Side chains at the interface of a nanobody and 3-hydroxyacyl-CoA dehydrogenase

The target was 3-hydroxyacyl-CoA dehydrogenase from Bacilli.

Target sequence: MDKQWVILKDHVQDEWLDYNGHMNDAEYARVFSWAGFNWMKEVGFNDAFRRKHQYTIFTLESHICYLAEMKPNEAFEVSLQVLDYDKKRVHFFFQLFGSNGKRAATCEQILMGMDQKQRRPAPFPHELFEKIKHLAEQQAGLPRPKEVGQTIGIRRKDKQKDH

Starting nanobody, numbered sequentially along the chain: EVQLVESGGGLVQPGGSLRLSCAASGFDFSYSHMSWVRQAPGKGLEWVATIGFLYSSTDYVDSVKGRFTISRDNAKKSLYLQMNSLRAEDTAVYYCAKDRYGSPGGEDFYRGQGTLVTVSS

A model of the two together, with the target as the first chain:
């Protein structure tokens, strides 16, 4: 398993299951959101920081690939990779790993910093920007997972019998 | 299931010290942010301190800075609060807390039964 930076470990909770007994697709998105929140808390982006700077972070885009089912009580980890950033945006890639190192889902996100008073995009405060930059530097040279930049679509063979 | 069991409370004179403990189970303690919250008689819950897991970062409410120290032992799945220079206004039931579903507001969390700290002459 290619370890980037594990920011969340837990188990599939009973309340996350659909009527088929597997983790509901909406709960994958919630787990990725929780992973992002864990990162924010780790870098000091807490309530006091948000009030002091009158600043918040919004998710602008999220793209999830569902790769395998997750079973009741299955242990999981979520890793985080910084793919890119600028002064007001960060490009995250999350991977959800289940039992035996199984990759169960991925989540590619664009986050944007927001000035709460003016209600518009604004550069990251210096402390936060330096944490994003440091993480990106630590992860320099990590391969980009194959799901990065994928668009939704049906993949078709070169030849179809009806053509 | 998440379980949090607090202990170490008691009666102490002003200026005294106590160390609170919290035994945790049912989740990956090593990858959880952990907090102490307290409830004084007749009051709402007050956040006291939080400890992270990656950078060992800590944060405290202003009224306890310099007097209280939050710490964790991941091998023992235990959270601690060392309380020094106790004051009457520190009298409260103290709870160990873990965020439910990583709640961004922090209002939705698991907690144990609490342990009572009374600071009185």
């Amino acid at each position: 398993m290619d370890k980037q930076w594990v920011i969340l470990k837990d188990h599939v909770q009973d309340e996350w299951l659909d009527y088929n007994g597997h983790m509901n697709d909406a709960e994958y998105a919630r787990v990725f959101s929780w992973a992002g929140f864990n990162w924010m808390k780790e870098v000091g982006f807490n309530d006091a920081f948000r009030r002091k700077h009158q600043y918040t972070i919004f998710t602008l885009e999220s793209h999830i690939c569902y790769l395998a089912e997750m079973k009741p009580n299955e242990a999981f980890e979520v890793s985080l990779q910084v793919l890119d950033y600028d002064k007001k945006r960060v490009h995250f890639f999350f991977q959800l790993f289940g039992s035996n190192g199984k990759r169960a889902a991925t989540c590619e996100q664009i986050l944007m910093g927001m000035d709460q008073k003016q209600r518009r995009p604004a550069p990251f405060p210096h402390e936060l920007f330096e944490k994003i930059k440091h993480l990106a530097e630590q992860q320099a040279g990590l391969p980009r997972p194959k799901e990065v930049g994928q668009t939704i679509g049906i993949r078709r063979k070169d030849k179809q019998k009806d053509h | 299931e998440v379980q949090l069991v607090e202990s170490g409370g008691g009666l102490v004179q002003p200026g005294g010290s106590l160390r609170l403990s919290c035994a945790a189970s049912g989740f990956d303690f090593s990858y959880s942010h952990m907090s102490w919250v307290r409830q004084a008689p007749g009051k709402g819950l007050e956040w006291v301190a939080t400890i992270g897991f990656l950078y060992s970062s800590t944060d405290y409410v202003d009224s306890v800075k310099g007097r209280f120290t939050i710490s964790r032992d991941n091998a023992k799945k235990s959270l601690y609060l060392q309380m020094n220079s106790l004051r009457a206004e520190d009298t409260a039931v103290y709870y160990c807390a873990k965020d439910r579903y990583g709640s961004p507001g922090g209002e939705d969390f698991y907690r144990g039964q609490g342990t009572l700290v009374t600071v009185s002459s």

All structures and binding effects described here were predicted by computation, and none was measured in a laboratory.

The first mutant combined D28Q in CDR1 with F53T in CDR2. In the starting binder, D28 lay against target K9, while F53 touched target I7 and E42 and made a backbone hydrogen bond to E42. Once these mutations were introduced, the nanobody was predicted to become a weaker binder. It could not be placed reliably on the target, and the starting sequence remained the working design. Threonine may have been too small to replace the ring against target I7, although the effects of the two mutations could not be separated.

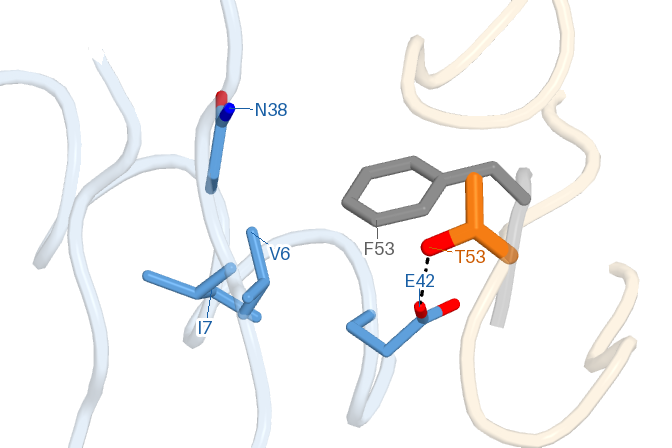
F53T near target V6, I7, N38 and E42, with the old side chain in gray, the new one in orange and the target residues in blue. Dashes in these pictures mark polar contacts in a single prediction; a bond that most other predictions lack is treated as absent in the text.

The next mutant carried S56N in CDR2 and P104F in CDR3. Binder S56 had no steady partner, and P104 touched target F37. The prediction flagged a possible affinity gain, and both mutations entered the working design. N56 also lacked a steady partner, but F104 reached target F37, M40, K41 and D47. Nearby, binder S103 gained a backbone hydrogen bond to target K41, and binder Y101 left target W16 to touch L8 and hydrogen-bond to D10. The large ring plausibly covered surface that proline could not reach, though P104F was never tested alone.

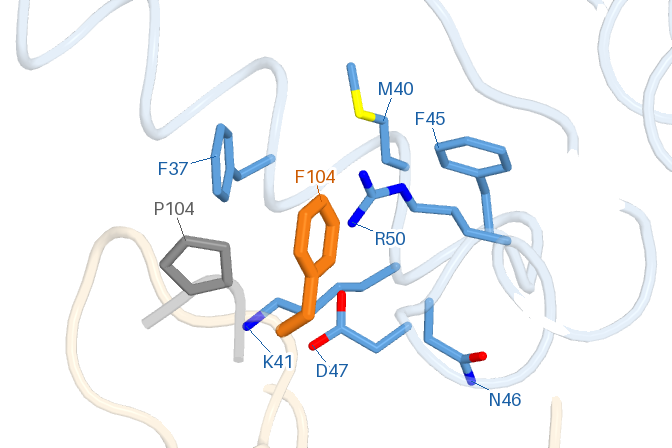
P104F with target F37, M40, K41, F45, N46, D47 and R50, with the old binder laid onto the new pose.

D99Q removed the charge from a CDR3 residue that formed a salt bridge with target K41. The modelled interaction kept about the strength of the working design, and the mutation was not adopted. Q99 made a hydrogen bond to the same lysine. Either this neutral contact was an adequate substitute, or the salt bridge had contributed little, as is common when water competes for charged groups.

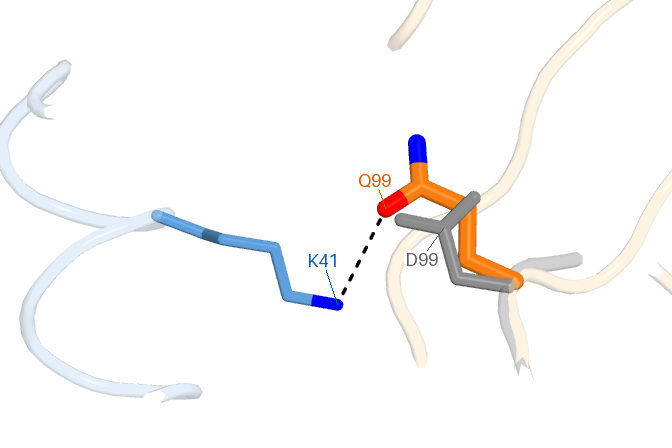
Binder mutation D99Q beside target K41.

L54D replaced a CDR2 leucine that rested on target W5 and E42 and made a backbone hydrogen bond to E42. The mutation appeared strongly detrimental to predicted binding, so leucine stayed. No dependable arrangement of the complex emerged. A likely explanation is that aspartate offered little nonpolar surface to the target's tryptophan while bringing a negative charge close to its glutamate.

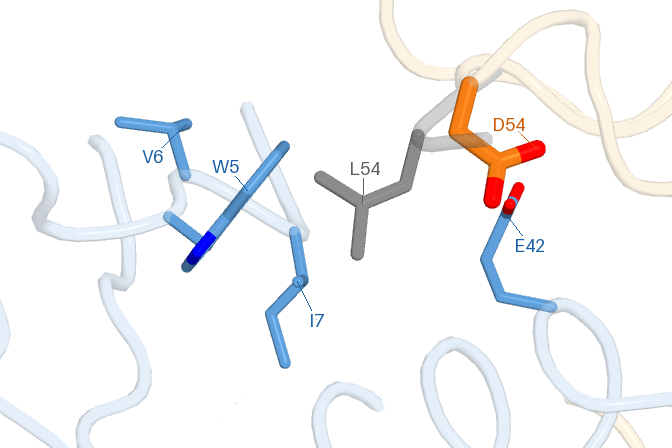
L54D with target W5, V6, I7 and E42, with the mutant laid onto the earlier design's pose.

F53L exchanged the binder's aromatic ring against target I7 and E42 for a smaller aliphatic side chain. Judged against the working design, this mutant's computed hold on the target was looser, and F53 was retained. Its position on the target was too uncertain for contacts to be assigned. Since leucine is also nonpolar, the result suggested that the size or flat shape of phenylalanine mattered, in keeping with the earlier threonine mutant.

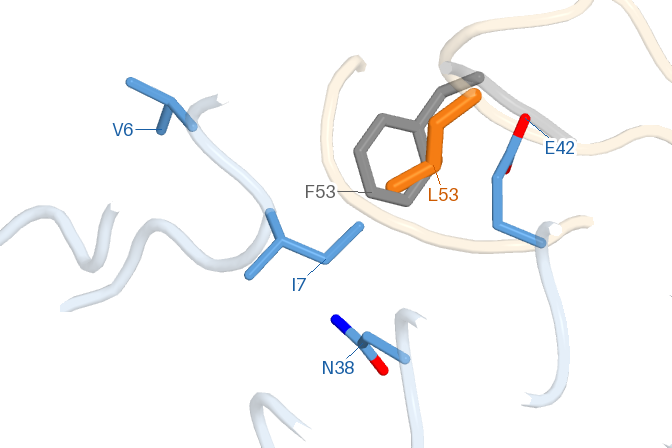
Binder mutation F53L among target V6, I7, N38 and E42.

Y101E altered the CDR3 tyrosine that touched target L8, D10 and W34 and hydrogen-bonded to D10. With glutamate introduced, the nanobody became a weaker binder in the prediction, and the mutation was dropped. E101 still touched target W34, but it lost L8 and the hydrogen bond and sat close to the negatively charged D10. Repulsion and reduced packing probably outweighed a new contact between binder L54 and target I7.

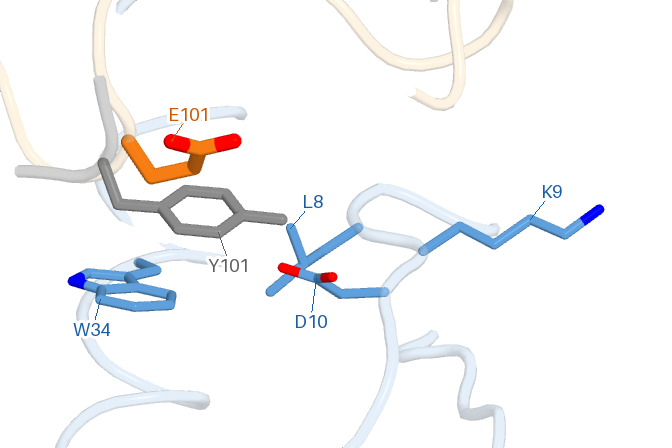
Binder mutation Y101E with target L8, K9, D10 and W34.

F53K and F104L changed two binder phenylalanines together. The first lay against target I7 and E42, and the second against target F37, M40, K41 and D47. The calculation flagged a possible large loss of affinity, and neither mutation was kept. The mutant had no trustworthy bound structure to inspect. Lysine may have suited the nonpolar target I7 poorly, and leucine may have covered less surface than the ring at binder position 104, but their shares of the loss were unknown.

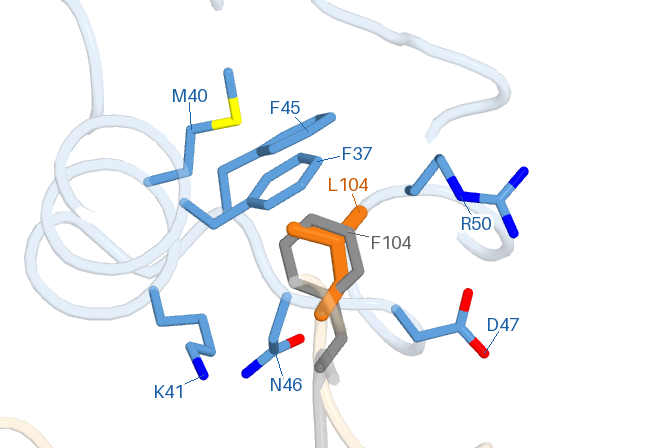
Binder mutation F104L with target F37, M40, K41, F45, N46, D47 and R50.

S57T was then paired with D99V. Binder S57 only grazed target E42 and K131, while D99 still formed its salt bridge with target K41. The predicted interaction gained strength over the working design, and this mutant took its place. The nanobody shifted on the target, with T57 resting on target E42 and hydrogen-bonding to its backbone, and V99 making no lasting contact. Binder K98 gained a salt bridge with target D10, Y101 traded its hydrogen bond to target D10 for one to N38, and F104 reached target R30. Binder H33 lost a hydrogen bond to the backbone of target E42, and F53 stopped packing against that residue.

As with D99Q, the salt bridge to target K41 seemed dispensable. The gain could have come from threonine's closer fit, from the repositioning, or from both.

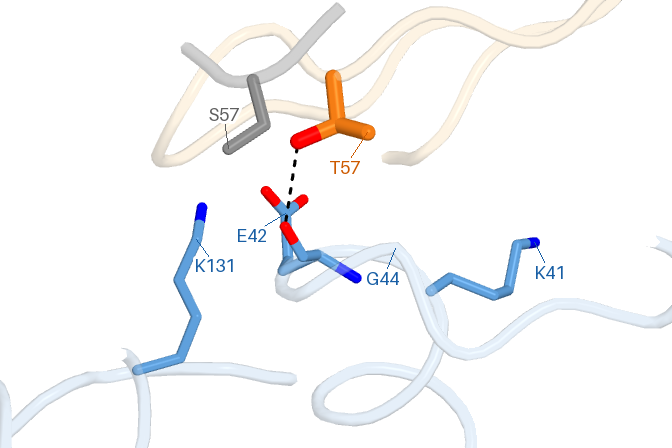
Binder mutation S57T near target K41, E42, G44 and K131.

Y101I and Y110N both fell in CDR3. Binder Y101 now touched target L8, D10, W16 and W34, with a hydrogen bond to N38 and a backbone hydrogen bond to W16, whereas Y110 merely brushed target Q13. The pair appeared detrimental to computed binding and was set aside. I101 kept target L8, W16 and W34 but lost D10 and both hydrogen bonds, and N110 had no steady partner. Binder Y55 gained contact with target V43 and binder R100 a hydrogen bond to target Q13, while F104 lost target R30. Isoleucine may have reproduced only the nonpolar part of tyrosine's role, although Y110N could also have contributed.

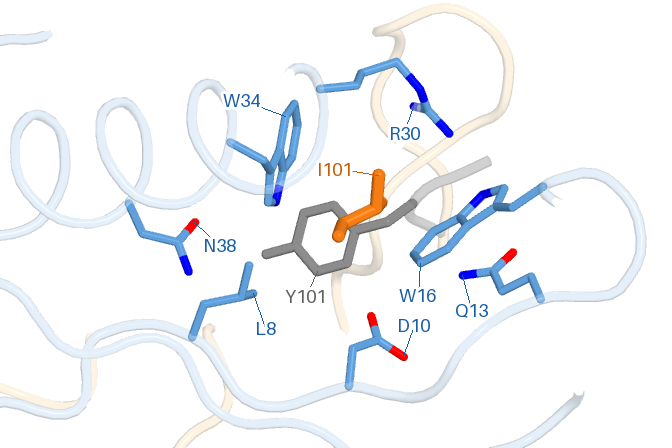
Binder mutation Y101I with target L8, D10, Q13, W16, R30, W34 and N38.

Y101F with G102N removed the hydroxyl from that same tyrosine and added a side chain to the neighbouring glycine, which lightly touched target E15 and W16. Compared with the working design, the mutant was expected to hold the target more loosely, and it was not carried forward. F101 touched only target R30 and W34, and N102 found no stable contact. Binder F53 regained target E42, while F104 lost target R30. The missing hydroxyl, the loss of glycine's backbone freedom, or both may have changed how the loop lay.

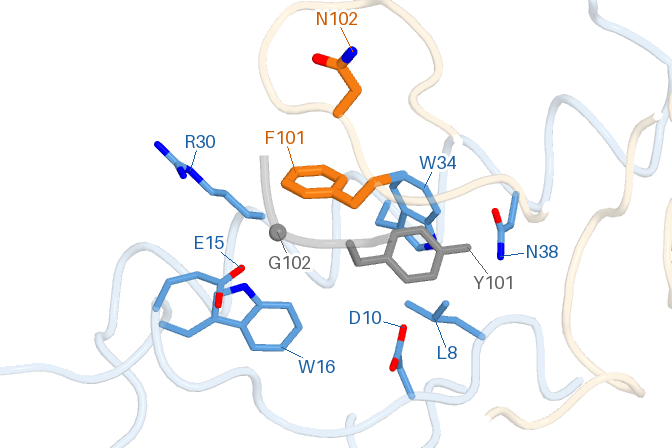
Binder mutations Y101F and G102N with target L8, D10, E15, W16, R30, W34 and N38.

Y55R replaced a CDR2 tyrosine that leaned on target W5 and E42 and made a backbone hydrogen bond to E42. Once arginine was introduced, the nanobody became a much weaker predicted binder, so Y55 stayed. The calculation settled on no reliable binding mode. Although arginine can pair with glutamate, this site seemed to depend more on an aromatic ring than on an opposite charge.

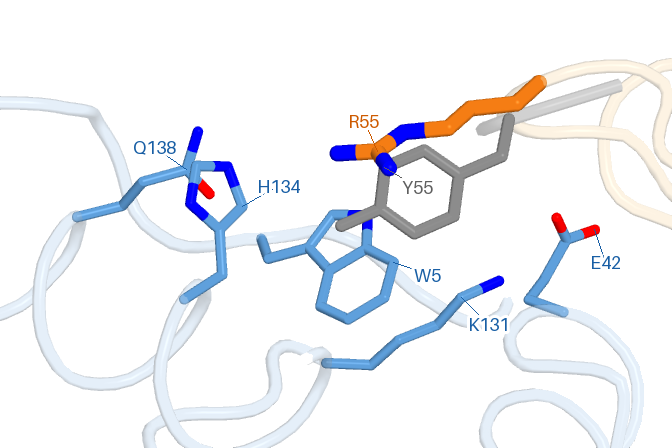
Binder mutation Y55R with target W5, E42, K131, H134 and Q138.

L54I moved the branch point of the binder side chain that touched target W5 and E42. The prediction signalled a possible gain in affinity, and I54 joined the working design. It kept the same partners and the backbone hydrogen bond to E42, while binder Y101 lost its hydrogen bond to target N38 and F104 lost target R30. These contacts did not explain the gain.

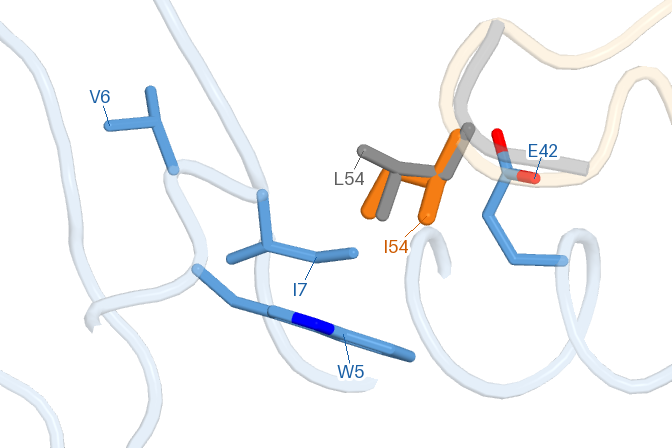
Binder mutation L54I beside target W5, V6, I7 and E42.

S32H in CDR1 and F109D in CDR3 changed two binder residues that had no regular contact with the target. The modelled interaction was stronger than that of the working design, and both mutations were carried forward. H32 only skimmed target K9 and D10, and D109 had no steady partner, but the nanobody shifted again. Binder I54 left target W5 for N38 and W39. Binder Y55 gave up packing against target W5 and E42 and gained a hydrogen bond to W39. The benefit may therefore have been indirect, arising from a reseated CDR2, and it could not be assigned to either mutation.

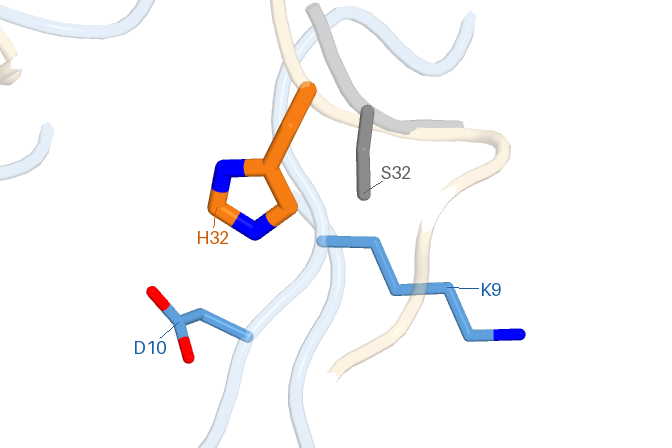
Binder mutation S32H near target K9 and D10.

Y101F was next tested alone. In the current working design, the tyrosine touched target L8, D10 and W34 and again hydrogen-bonded to D10. The mutation appeared highly detrimental to predicted binding and was rejected. F101 kept the same packing partners but lacked the hydrogen bond. In CDR2, I54 lost target N38 and W39, and Y55 lost its hydrogen bond to W39 while returning to target E42. Binder D59 gained a hydrogen bond to target N46. Because only a hydroxyl had been removed, that group probably helped to position the whole binder in this arrangement.

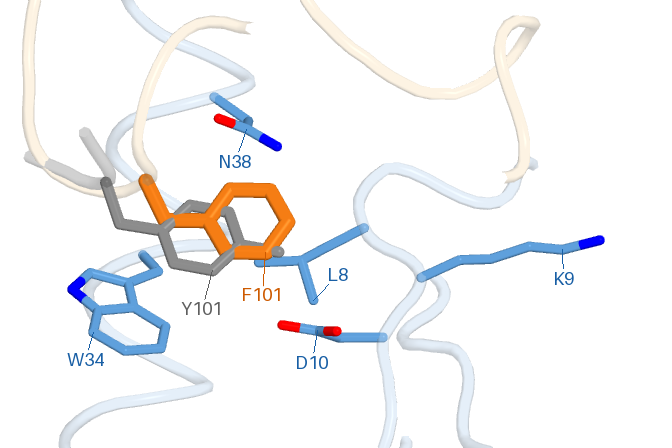
Binder mutation Y101F with target L8, K9, D10, W34 and N38.

Y31M and Y101R replaced the CDR1 tyrosine lying on target V6 and K9 and the CDR3 tyrosine lying on target L8, D10 and W34. Judged against the working design, the mutant's predicted hold was far looser, and neither mutation was kept. M31 preserved the old contacts. R101 touched target D10 and W34 and formed a salt bridge with D10, but lost L8. Binder I54 lost target N38, and Y55 moved from target W39 to W5, while binder D59 hydrogen-bonded to target N46 and F104 reached target M40. The salt bridge apparently could not make up for the changes, though the missing ring at binder position 31 may have shared the blame with that at 101.

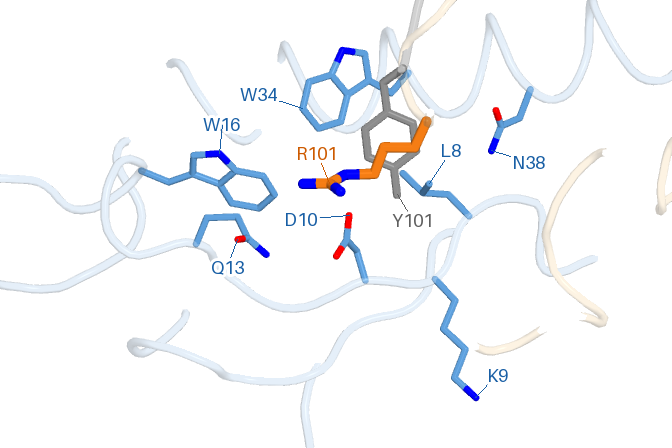
Binder mutation Y101R with target L8, K9, D10, Q13, W16, W34 and N38.

The best design of the series was thus the one that acquired S32H and F109D, on top of L54I, S56N, S57T, D99V and P104F. It was predicted to bind far better than the starting nanobody, and its interface was modelled with confidence.

Final sequence: EVQLVESGGGLVQPGGSLRLSCAASGFDFSYHHMSWVRQAPGKGLEWVATIGFIYNTTDYVDSVKGRFTISRDNAKKSLYLQMNSLRAEDTAVYYCAKVRYGSFGGEDDYRGQGTLVTVSS

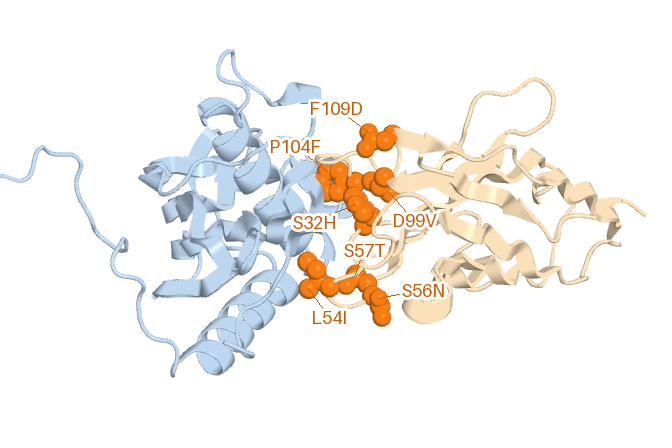
The whole final complex, with the target in pale blue, the binder in pale orange and the side chains that differ from the start as orange spheres.

Against this target, the predictions favored aromatic side chains at binder positions 101 and 104 in CDR3. Tyrosine at 101 supplied both a ring for target L8 and W34 and a hydroxyl for D10, and every mutant that replaced it fared worse. Phenylalanine at 104 covered target F37, K41, F45, N46, D47 and R50, although its support came only from paired mutations. Beside it, binder S103 made a backbone hydrogen bond to target K41.

In CDR2, the predictions favored phenylalanine at 53 against target I7, isoleucine at 54 against target I7, N38, W39 and E42, and tyrosine at 55 against target W39 and V43. Binder residues 53 to 57 all made backbone hydrogen bonds to target E42, which also hydrogen-bonded with binder T57 and H33. In CDR1, D28 formed a salt bridge with target K9 and Y31 lay on target V6 and K9, though neither was tested alone.

The predictions argued against shrinking binder F53, removing the hydroxyl of Y101, or putting a charge at binder positions 54, 55 or 101, and probably 53, even with an opposite charge nearby on the target. They showed no need for an acid at binder position 99. What they favored was a set of bulky, uncharged side chains fitted to the target's surface, supported by hydrogen bonds to target D10 and E42.